# Antibody variants against a bacterial nucleotidyltransferase domain-containing protein

The target is a bacterial nucleotidyltransferase domain-containing protein: MSQISALGDLPPCTVEQINSVLRRFPEIRWVKLYGSRAMGRHRPGSDIDLAFSAPHDCSAALAGALEDLPTPYLVDVTHWESLRHEGLRRHIATVGLPWPEAHGHP

The starting Fv, numbered sequentially along each chain: VH: QVQLVQSGAEVKKPGASVKVSCKASGYTFTDYTINWVRQAPGQGLEWMGEIDPGLNIAYYDEKFQGRVTMTRDTSISTAYMELSRLRSDDTAVYYCARSNYYGSRGLDYWGQGTTVTVSS VL: DIQMTQSPSFLSASVGDRVTITCRASQSVLRRLAWYQQKPEKAPKRLIYKAIRLASGVPSRFSGSGSGTEFTLTISSLQPEDFATYYCQQHSPFFSTFGQGTKLEIK

Every structure and outcome here is a computed view of the interface, not a laboratory measurement.

## 1. VH Arg105Tyr and VL Arg53Ser

What happens when VH Arg105Tyr in CDR-H3 and VL Arg53Ser in CDR-L2 remove two positive charges? Predicted affinity is lower than for the starting design, which remains the reference, the best design so far. VH Arg105 forms a salt bridge with target Asp47, VL Arg53 forms one with target Glu67, and both lie against target Leu74. The variant cannot be placed reliably, and either mutation could be responsible.

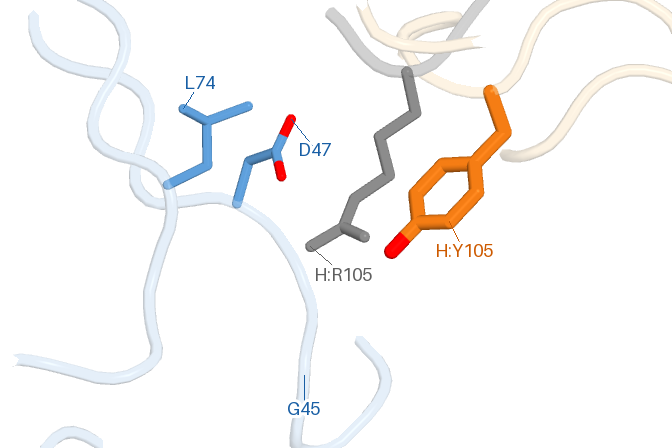
VH Arg105Tyr, old side chain in gray and new in orange, with target Gly45, Asp47 and Leu74 in blue. These views use one predicted model apiece and draw its polar contacts as dashes; a bond that most other predictions lack is treated as absent in the text.

## 2. VL Arg32Phe

Can an aromatic ring serve in CDR-L1, as VL Arg32Phe? Predicted affinity falls. The arginine makes a salt bridge to target Asp76 and a hydrogen bond to the backbone of target Val77. A phenylalanine side chain can supply neither, which may explain why no clear binding mode emerges.

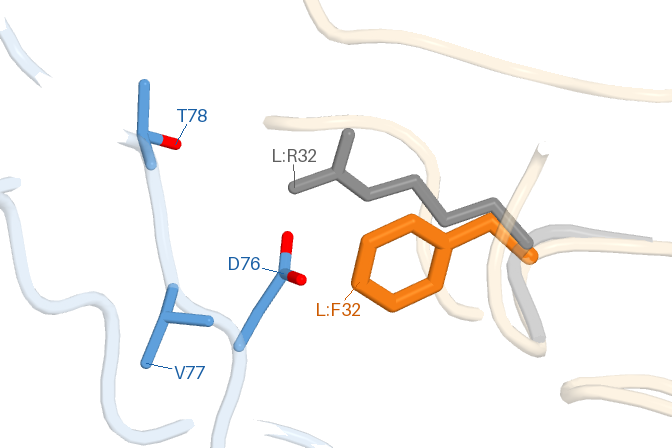
VL Arg32Phe overlaid on the reference pose, with target Asp76, Val77 and Thr78.

## 3. VH Arg105Glu

What does reversing a charge with VH Arg105Glu do? It lowers predicted affinity. The new contacts are uncertain, but a carboxylate cannot keep the salt bridge to target Asp47 and would probably repel it.

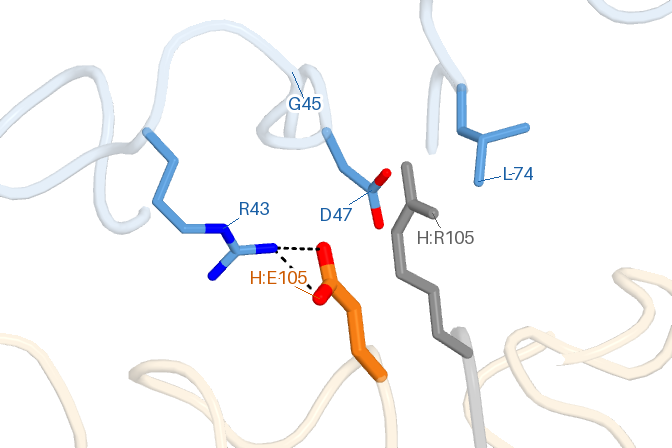
VH Arg105Glu with target Arg43, Gly45, Asp47 and Leu74.

## 4. VL Arg32Ile and VL Tyr49Ile

How do two branched hydrophobic residues fare, VL Arg32Ile and the framework mutation VL Tyr49Ile? Predicted affinity is lower, with no dependable pose. Isoleucine cannot reproduce the arginine's bonds to target Asp76 and Val77, while the tyrosine only grazes target Leu74. The arginine seems the costlier loss, though this pair cannot separate the two.

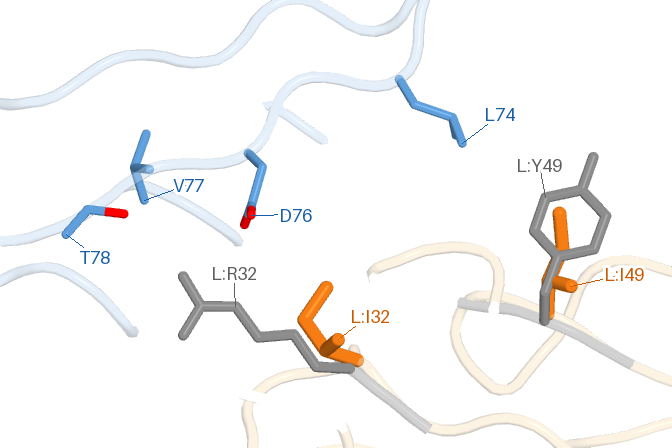
VL Arg32Ile and VL Tyr49Ile overlaid on the reference pose, with target Leu74, Asp76, Val77 and Thr78.

## 5. VH Arg105Asp

Does a shorter acid, VH Arg105Asp, behave differently from glutamate? Predicted affinity again drops below the reference. The complex is poorly defined, and the likely reason is the same: target Asp47 loses a positive partner and is offered a negative one.

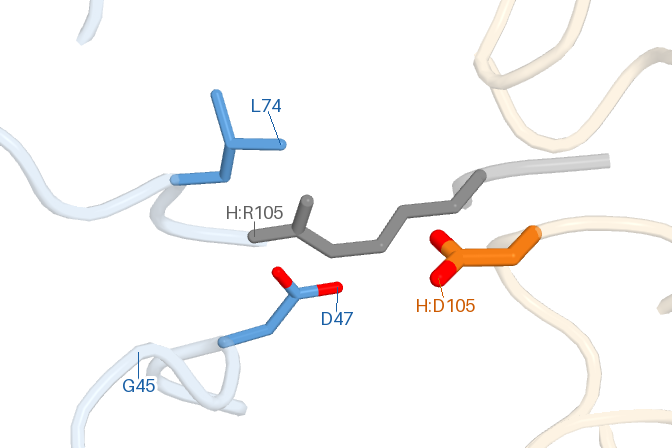
VH Arg105Asp with target Gly45, Asp47 and Leu74.

## 6. VH Asp31Trp and VL Arg32Asn

What if VH Asp31Trp in CDR-H1 accompanies VL Arg32Asn? The pair has lower predicted affinity and no settled placement. VH Asp31 only brushes target Arg41 and Arg43, and the effect of tryptophan there is unknown. Asparagine can form hydrogen bonds, but lacks the charge and reach that VL Arg32 brings to target Asp76.

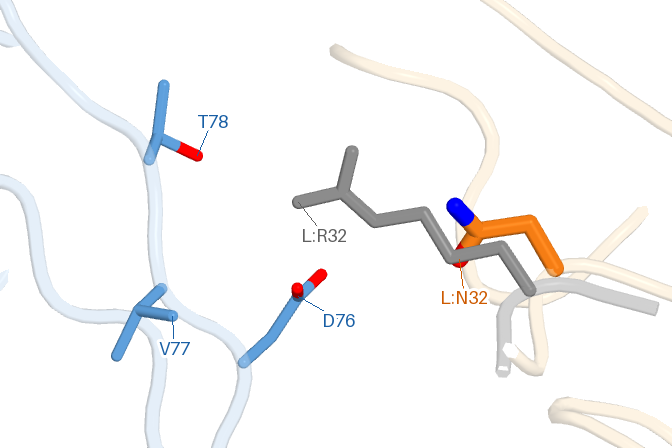
VL Arg32Asn with target Asp76, Val77 and Thr78.

## 7. VH Thr28Asp and VH Asp52Ser

What comes of adding an acid to CDR-H1 with VH Thr28Asp and removing one from CDR-H2 with VH Asp52Ser? Predicted affinity declines. The threonine has no consistent target contact, and the original aspartate only skims target Arg41. With the variant's pose uncertain, the contacts do not explain the result.

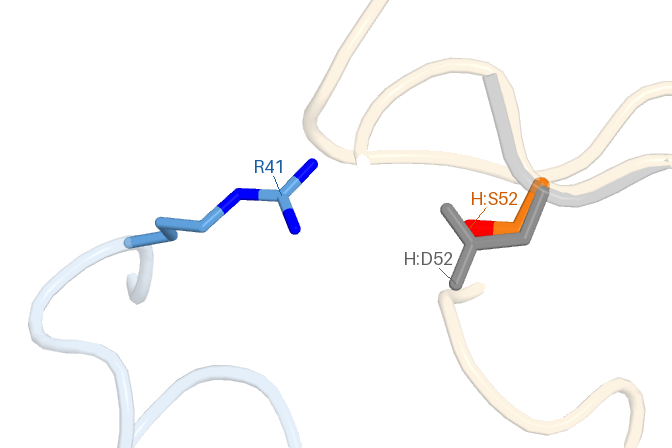
VH Asp52Ser overlaid on the reference pose, with target Arg41.

## 8. VH Arg105Met

Where does a long, neutral side chain, VH Arg105Met, leave the design? Predicted affinity is lower, and the binding geometry is unresolved. Methionine could in principle rest against target Leu74 as arginine does, but cannot form the salt bridge to target Asp47. Together with the acidic variants, this suggests that the positive charge matters in this reference.

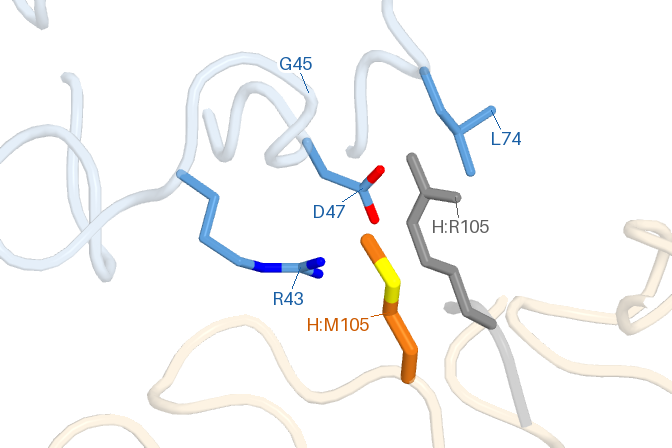
VH Arg105Met with target Arg43, Gly45, Asp47 and Leu74.

## 9. VH Leu55Asp and VH Tyr102Asp

How does the interface respond to VH Leu55Asp in CDR-H2 and VH Tyr102Asp in CDR-H3? Predicted affinity goes down, and no trustworthy pose appears. The leucine has no regular partner, but the tyrosine sits against target Gly35 and His91 and hydrogen-bonds to that histidine. Trading its broad ring for a small acid plausibly contributes to the loss.

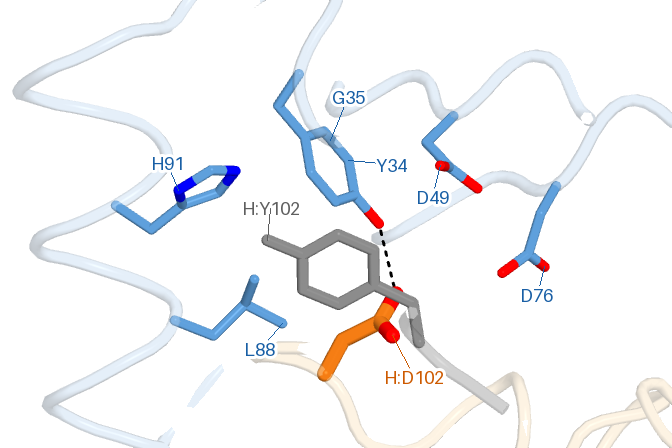
VH Tyr102Asp with target Tyr34, Gly35, Asp49, Asp76, Leu88 and His91.

## 10. VH Tyr59Lys

Does VH Tyr59Lys, which swaps a CDR-H2 ring for a flexible positive side chain, make a difference? It reduces predicted affinity. The tyrosine makes no stable target contact in this reference and the variant cannot be positioned with confidence, so the contacts offer no explanation.

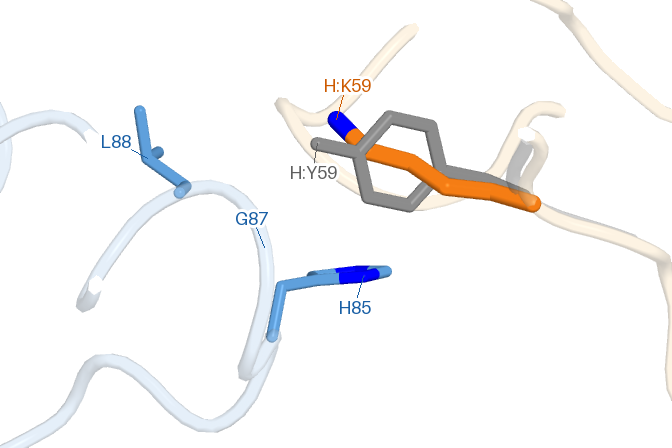
VH Tyr59Lys overlaid on the reference pose, with target His85, Gly87 and Leu88.

## 11. VL Arg32Glu

What about a charge reversal in CDR-L1, VL Arg32Glu? Predicted affinity is lower. The pose is indeterminate, but glutamate would be expected to repel target Asp76, and it cannot donate arginine's hydrogen bond to the backbone of target Val77.

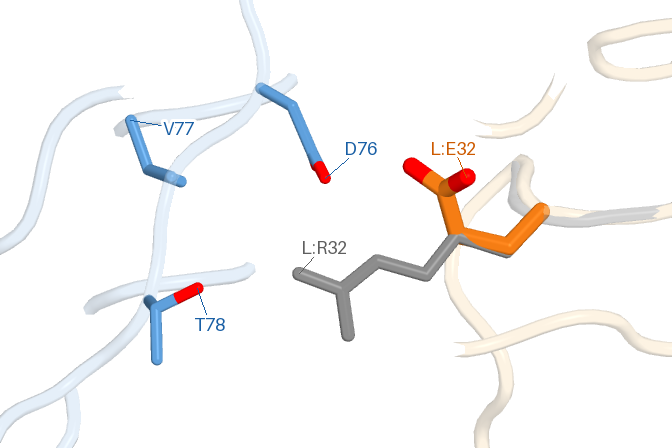
VL Arg32Glu overlaid on the reference pose, with target Asp76, Val77 and Thr78.

## 12. VH Thr33Asp and VL Ala55Ser

What follows from VH Thr33Asp in CDR-H1 together with VL Ala55Ser in CDR-L2? Predicted affinity is far higher, and this variant becomes the reference. Neither position holds a consistent target contact before or after. Elsewhere, VH Tyr101 comes to rest on target Ser36, and VH Ser104 moves its hydrogen bond from target Asp47 to Asp76. The effect may be indirect, through the seating of CDR-H3, and cannot be assigned to either mutation alone.

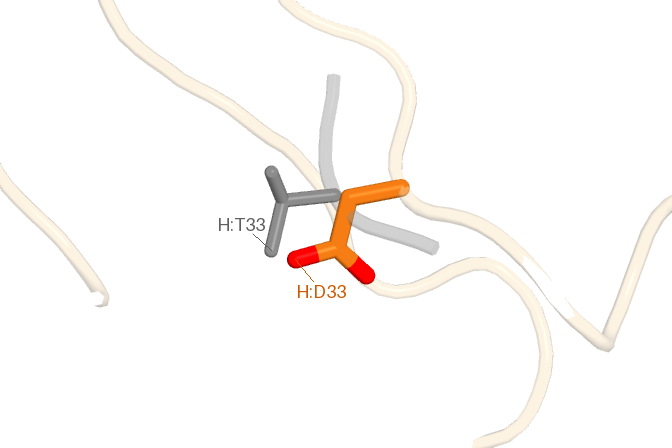
VH Thr33Asp, with no target residue near enough to draw.

## 13. VL Arg32Ser and VL Ile52Val

How does this reference take two smaller side chains, VL Arg32Ser and, in CDR-L2, VL Ile52Val? Predicted affinity is far lower, with no reliable pose. Here the arginine bonds to target Thr78 as well as Asp76 and Val77, a network that serine is probably too short to span. The isoleucine only grazes target Glu67, making it the less likely cause.

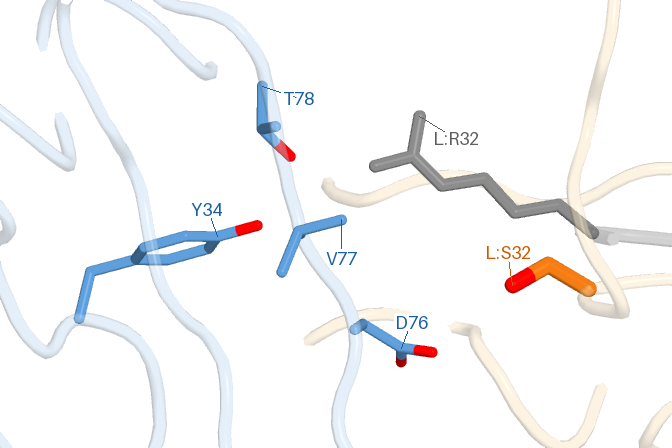
VL Arg32Ser with target Tyr34, Asp76, Val77 and Thr78.

## 14. VH Asp31Glu and VH Gly103Thr

What happens when VH Asp31Glu lengthens a CDR-H1 acid and VH Gly103Thr adds a side chain to CDR-H3? Predicted affinity rises sharply, and both mutations join the reference. The aspartate's salt bridge to target Arg43 gives way to a glancing contact between glutamate and target Arg41. Threonine, like the glycine before it, only brushes target Asp47.

The larger change is a shift in pose. VH Asp33 now hydrogen-bonds to target His85, VH Asp52 lies against that histidine, and VH Leu55 meets target Glu86. Meanwhile, VH Thr30 and VH Asp52 lose their bonds to target Arg41, and VH Tyr101 leaves target Ser36. The gain probably reflects this new seating, though which mutation drives it is unknown.

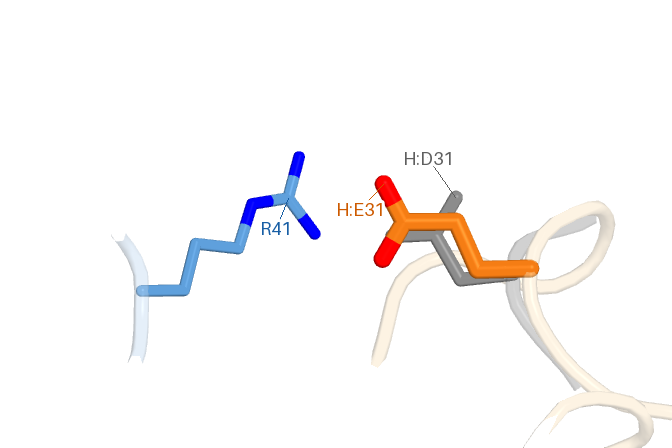
VH Asp31Glu with target Arg41, the previous binder overlaid on the new pose.

## 15. VH Asp52Tyr and VH Tyr59Ser

Can CDR-H2 carry its ring at another position, through VH Asp52Tyr and VH Tyr59Ser? Predicted affinity falls steeply. The new tyrosine keeps contact with target His85 and adds Gly87, while VL Leu30 gains target Ala60. Serine, however, loses both the packing of VH Tyr59 against target His85 and its hydrogen bond to the backbone of target Glu86. The added packing apparently cannot make up for the original pair.

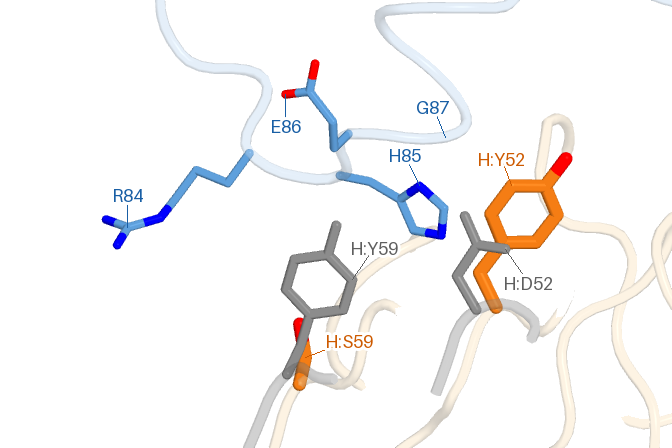
VH Tyr59Ser and VH Asp52Tyr with target Arg84, His85, Glu86 and Gly87.

## 16. VH Tyr101Met and VH Arg105Tyr

What do VH Tyr101Met and VH Arg105Tyr do together in CDR-H3? Predicted affinity is about the same, so the reference stays. VH Tyr101 lies against target His85, Gly87 and Leu88, whereas methionine only skims His85 and Leu88. In the shifted pose VH Arg105 has no lasting contact, which may be why it is now replaceable, and its successor just brushes target Asp47. VL Pro93 loses target Leu83, while VL Lys50 trades packing against target Asp47 for a possibly compensating salt bridge to Asp76.

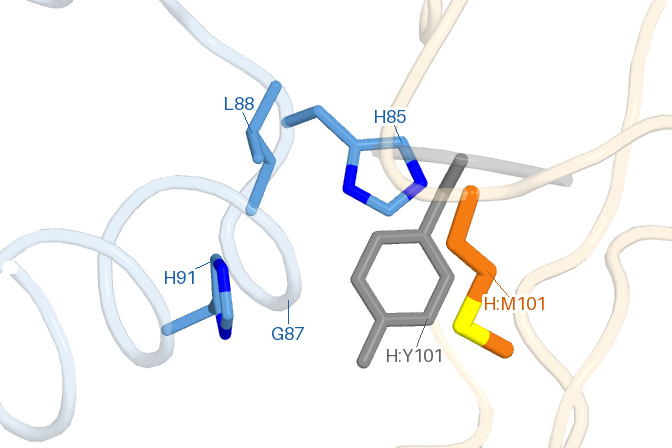
VH Tyr101Met with target His85, Gly87, Leu88 and His91.

## 17. VH Tyr101Leu and VH Arg105His

And with VH Tyr101Leu and VH Arg105His instead? Predicted affinity is essentially unchanged, and neither mutation is kept. Leucine retains only the packing against target His85, and histidine lightly touches target Asp47. VL Lys50 makes the same exchange as in the previous variant, perhaps again offsetting lost packing.

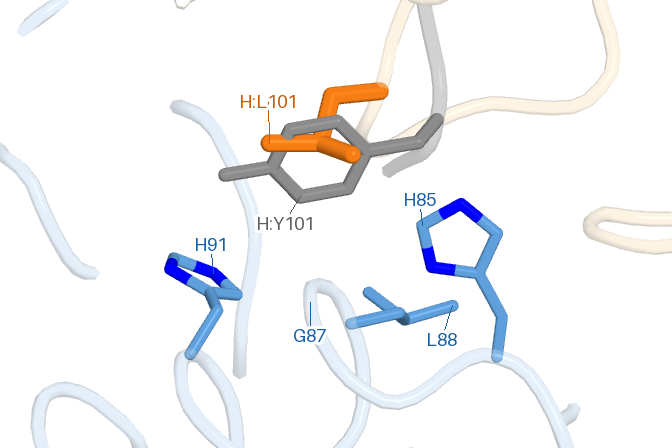
VH Tyr101Leu with target His85, Gly87, Leu88 and His91.

## 18. VL Phe94Gly

What results when VL Phe94Gly removes a CDR-L3 side chain altogether? Predicted affinity is higher, and the mutation is carried forward. Phenylalanine rests against target Leu83, Arg84 and His85, whereas glycine hydrogen-bonds to Arg84 through its own backbone. VH Tyr101 also gains target His91, while VL Pro93 loses target Leu83. Glycine's small size and flexibility may let the loop backbone approach more favorably.

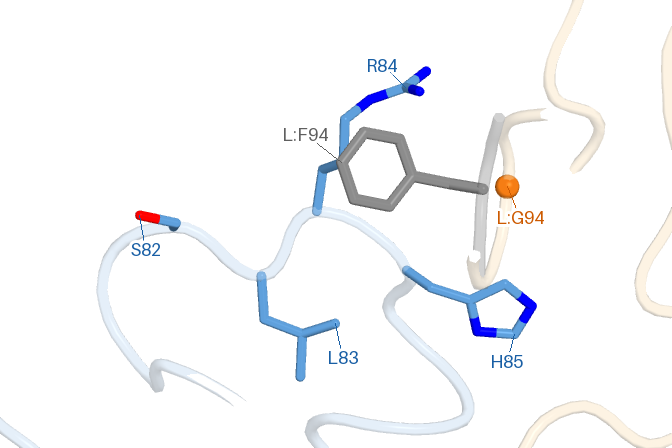
VL Phe94Gly with target Ser82, Leu83, Arg84 and His85.

## What this target wants

Variant 18 is the best overall, with far higher predicted affinity than the start. It carries VH Asp31Glu, VH Thr33Asp, VH Gly103Thr, VL Ala55Ser and VL Phe94Gly.

Its sequence is: VH: QVQLVQSGAEVKKPGASVKVSCKASGYTFTEYDINWVRQAPGQGLEWMGEIDPGLNIAYYDEKFQGRVTMTRDTSISTAYMELSRLRSDDTAVYYCARSNYYTSRGLDYWGQGTTVTVSS VL: DIQMTQSPSFLSASVGDRVTITCRASQSVLRRLAWYQQKPEKAPKRLIYKAIRLSSGVPSRFSGSGSGTEFTLTISSLQPEDFATYYCQQHSPGFSTFGQGTKLEIK

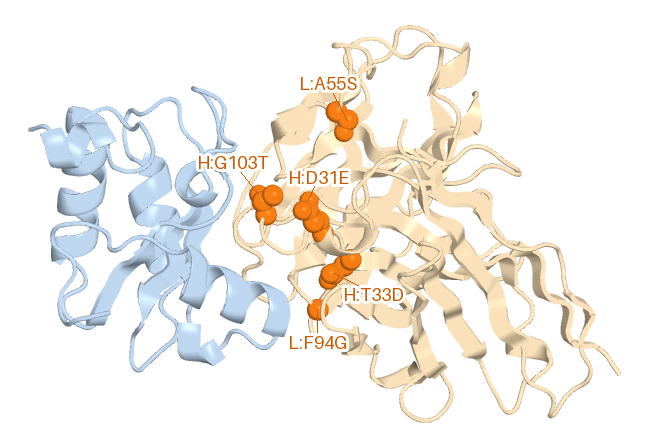
The final complex, with the target in pale blue, the binder in pale orange and side chains that differ from the start as orange spheres.

The predictions favor positive VL side chains facing the target's acids. VL Arg32 has the strongest support: it engages target Asp76, Val77 and Thr78, and every variant replacing it has lower predicted affinity. In the final pose, VL Arg31 pairs with target Glu67, VL Lys50 and VL Arg53 pair with target Asp47, and all three lie against target Leu74.

Along target Arg84 to His91, the predictions favor packing combined with hydrogen bonds. VH Asp33, Asp52, Tyr59 and Tyr101, along with VL Pro93, surround target His85. The hydrophobic VH Leu55 and Ile57 meet target Glu86, and the ring of VH Tyr102 covers target Gly35, Met39 and His91. At VL position 94, glycine is preferred to phenylalanine.

The predictions argue against replacing VL Arg32 or putting acids opposite target Asp47 and Asp76. They also discourage removing VH Tyr59 or, on the evidence of one paired variant, VH Tyr102. Other preferences depend on context: VH Arg105 matters in the starting pose, yet after the shift, tyrosine or histidine there is tolerated alongside methionine or leucine, respectively, at VH position 101.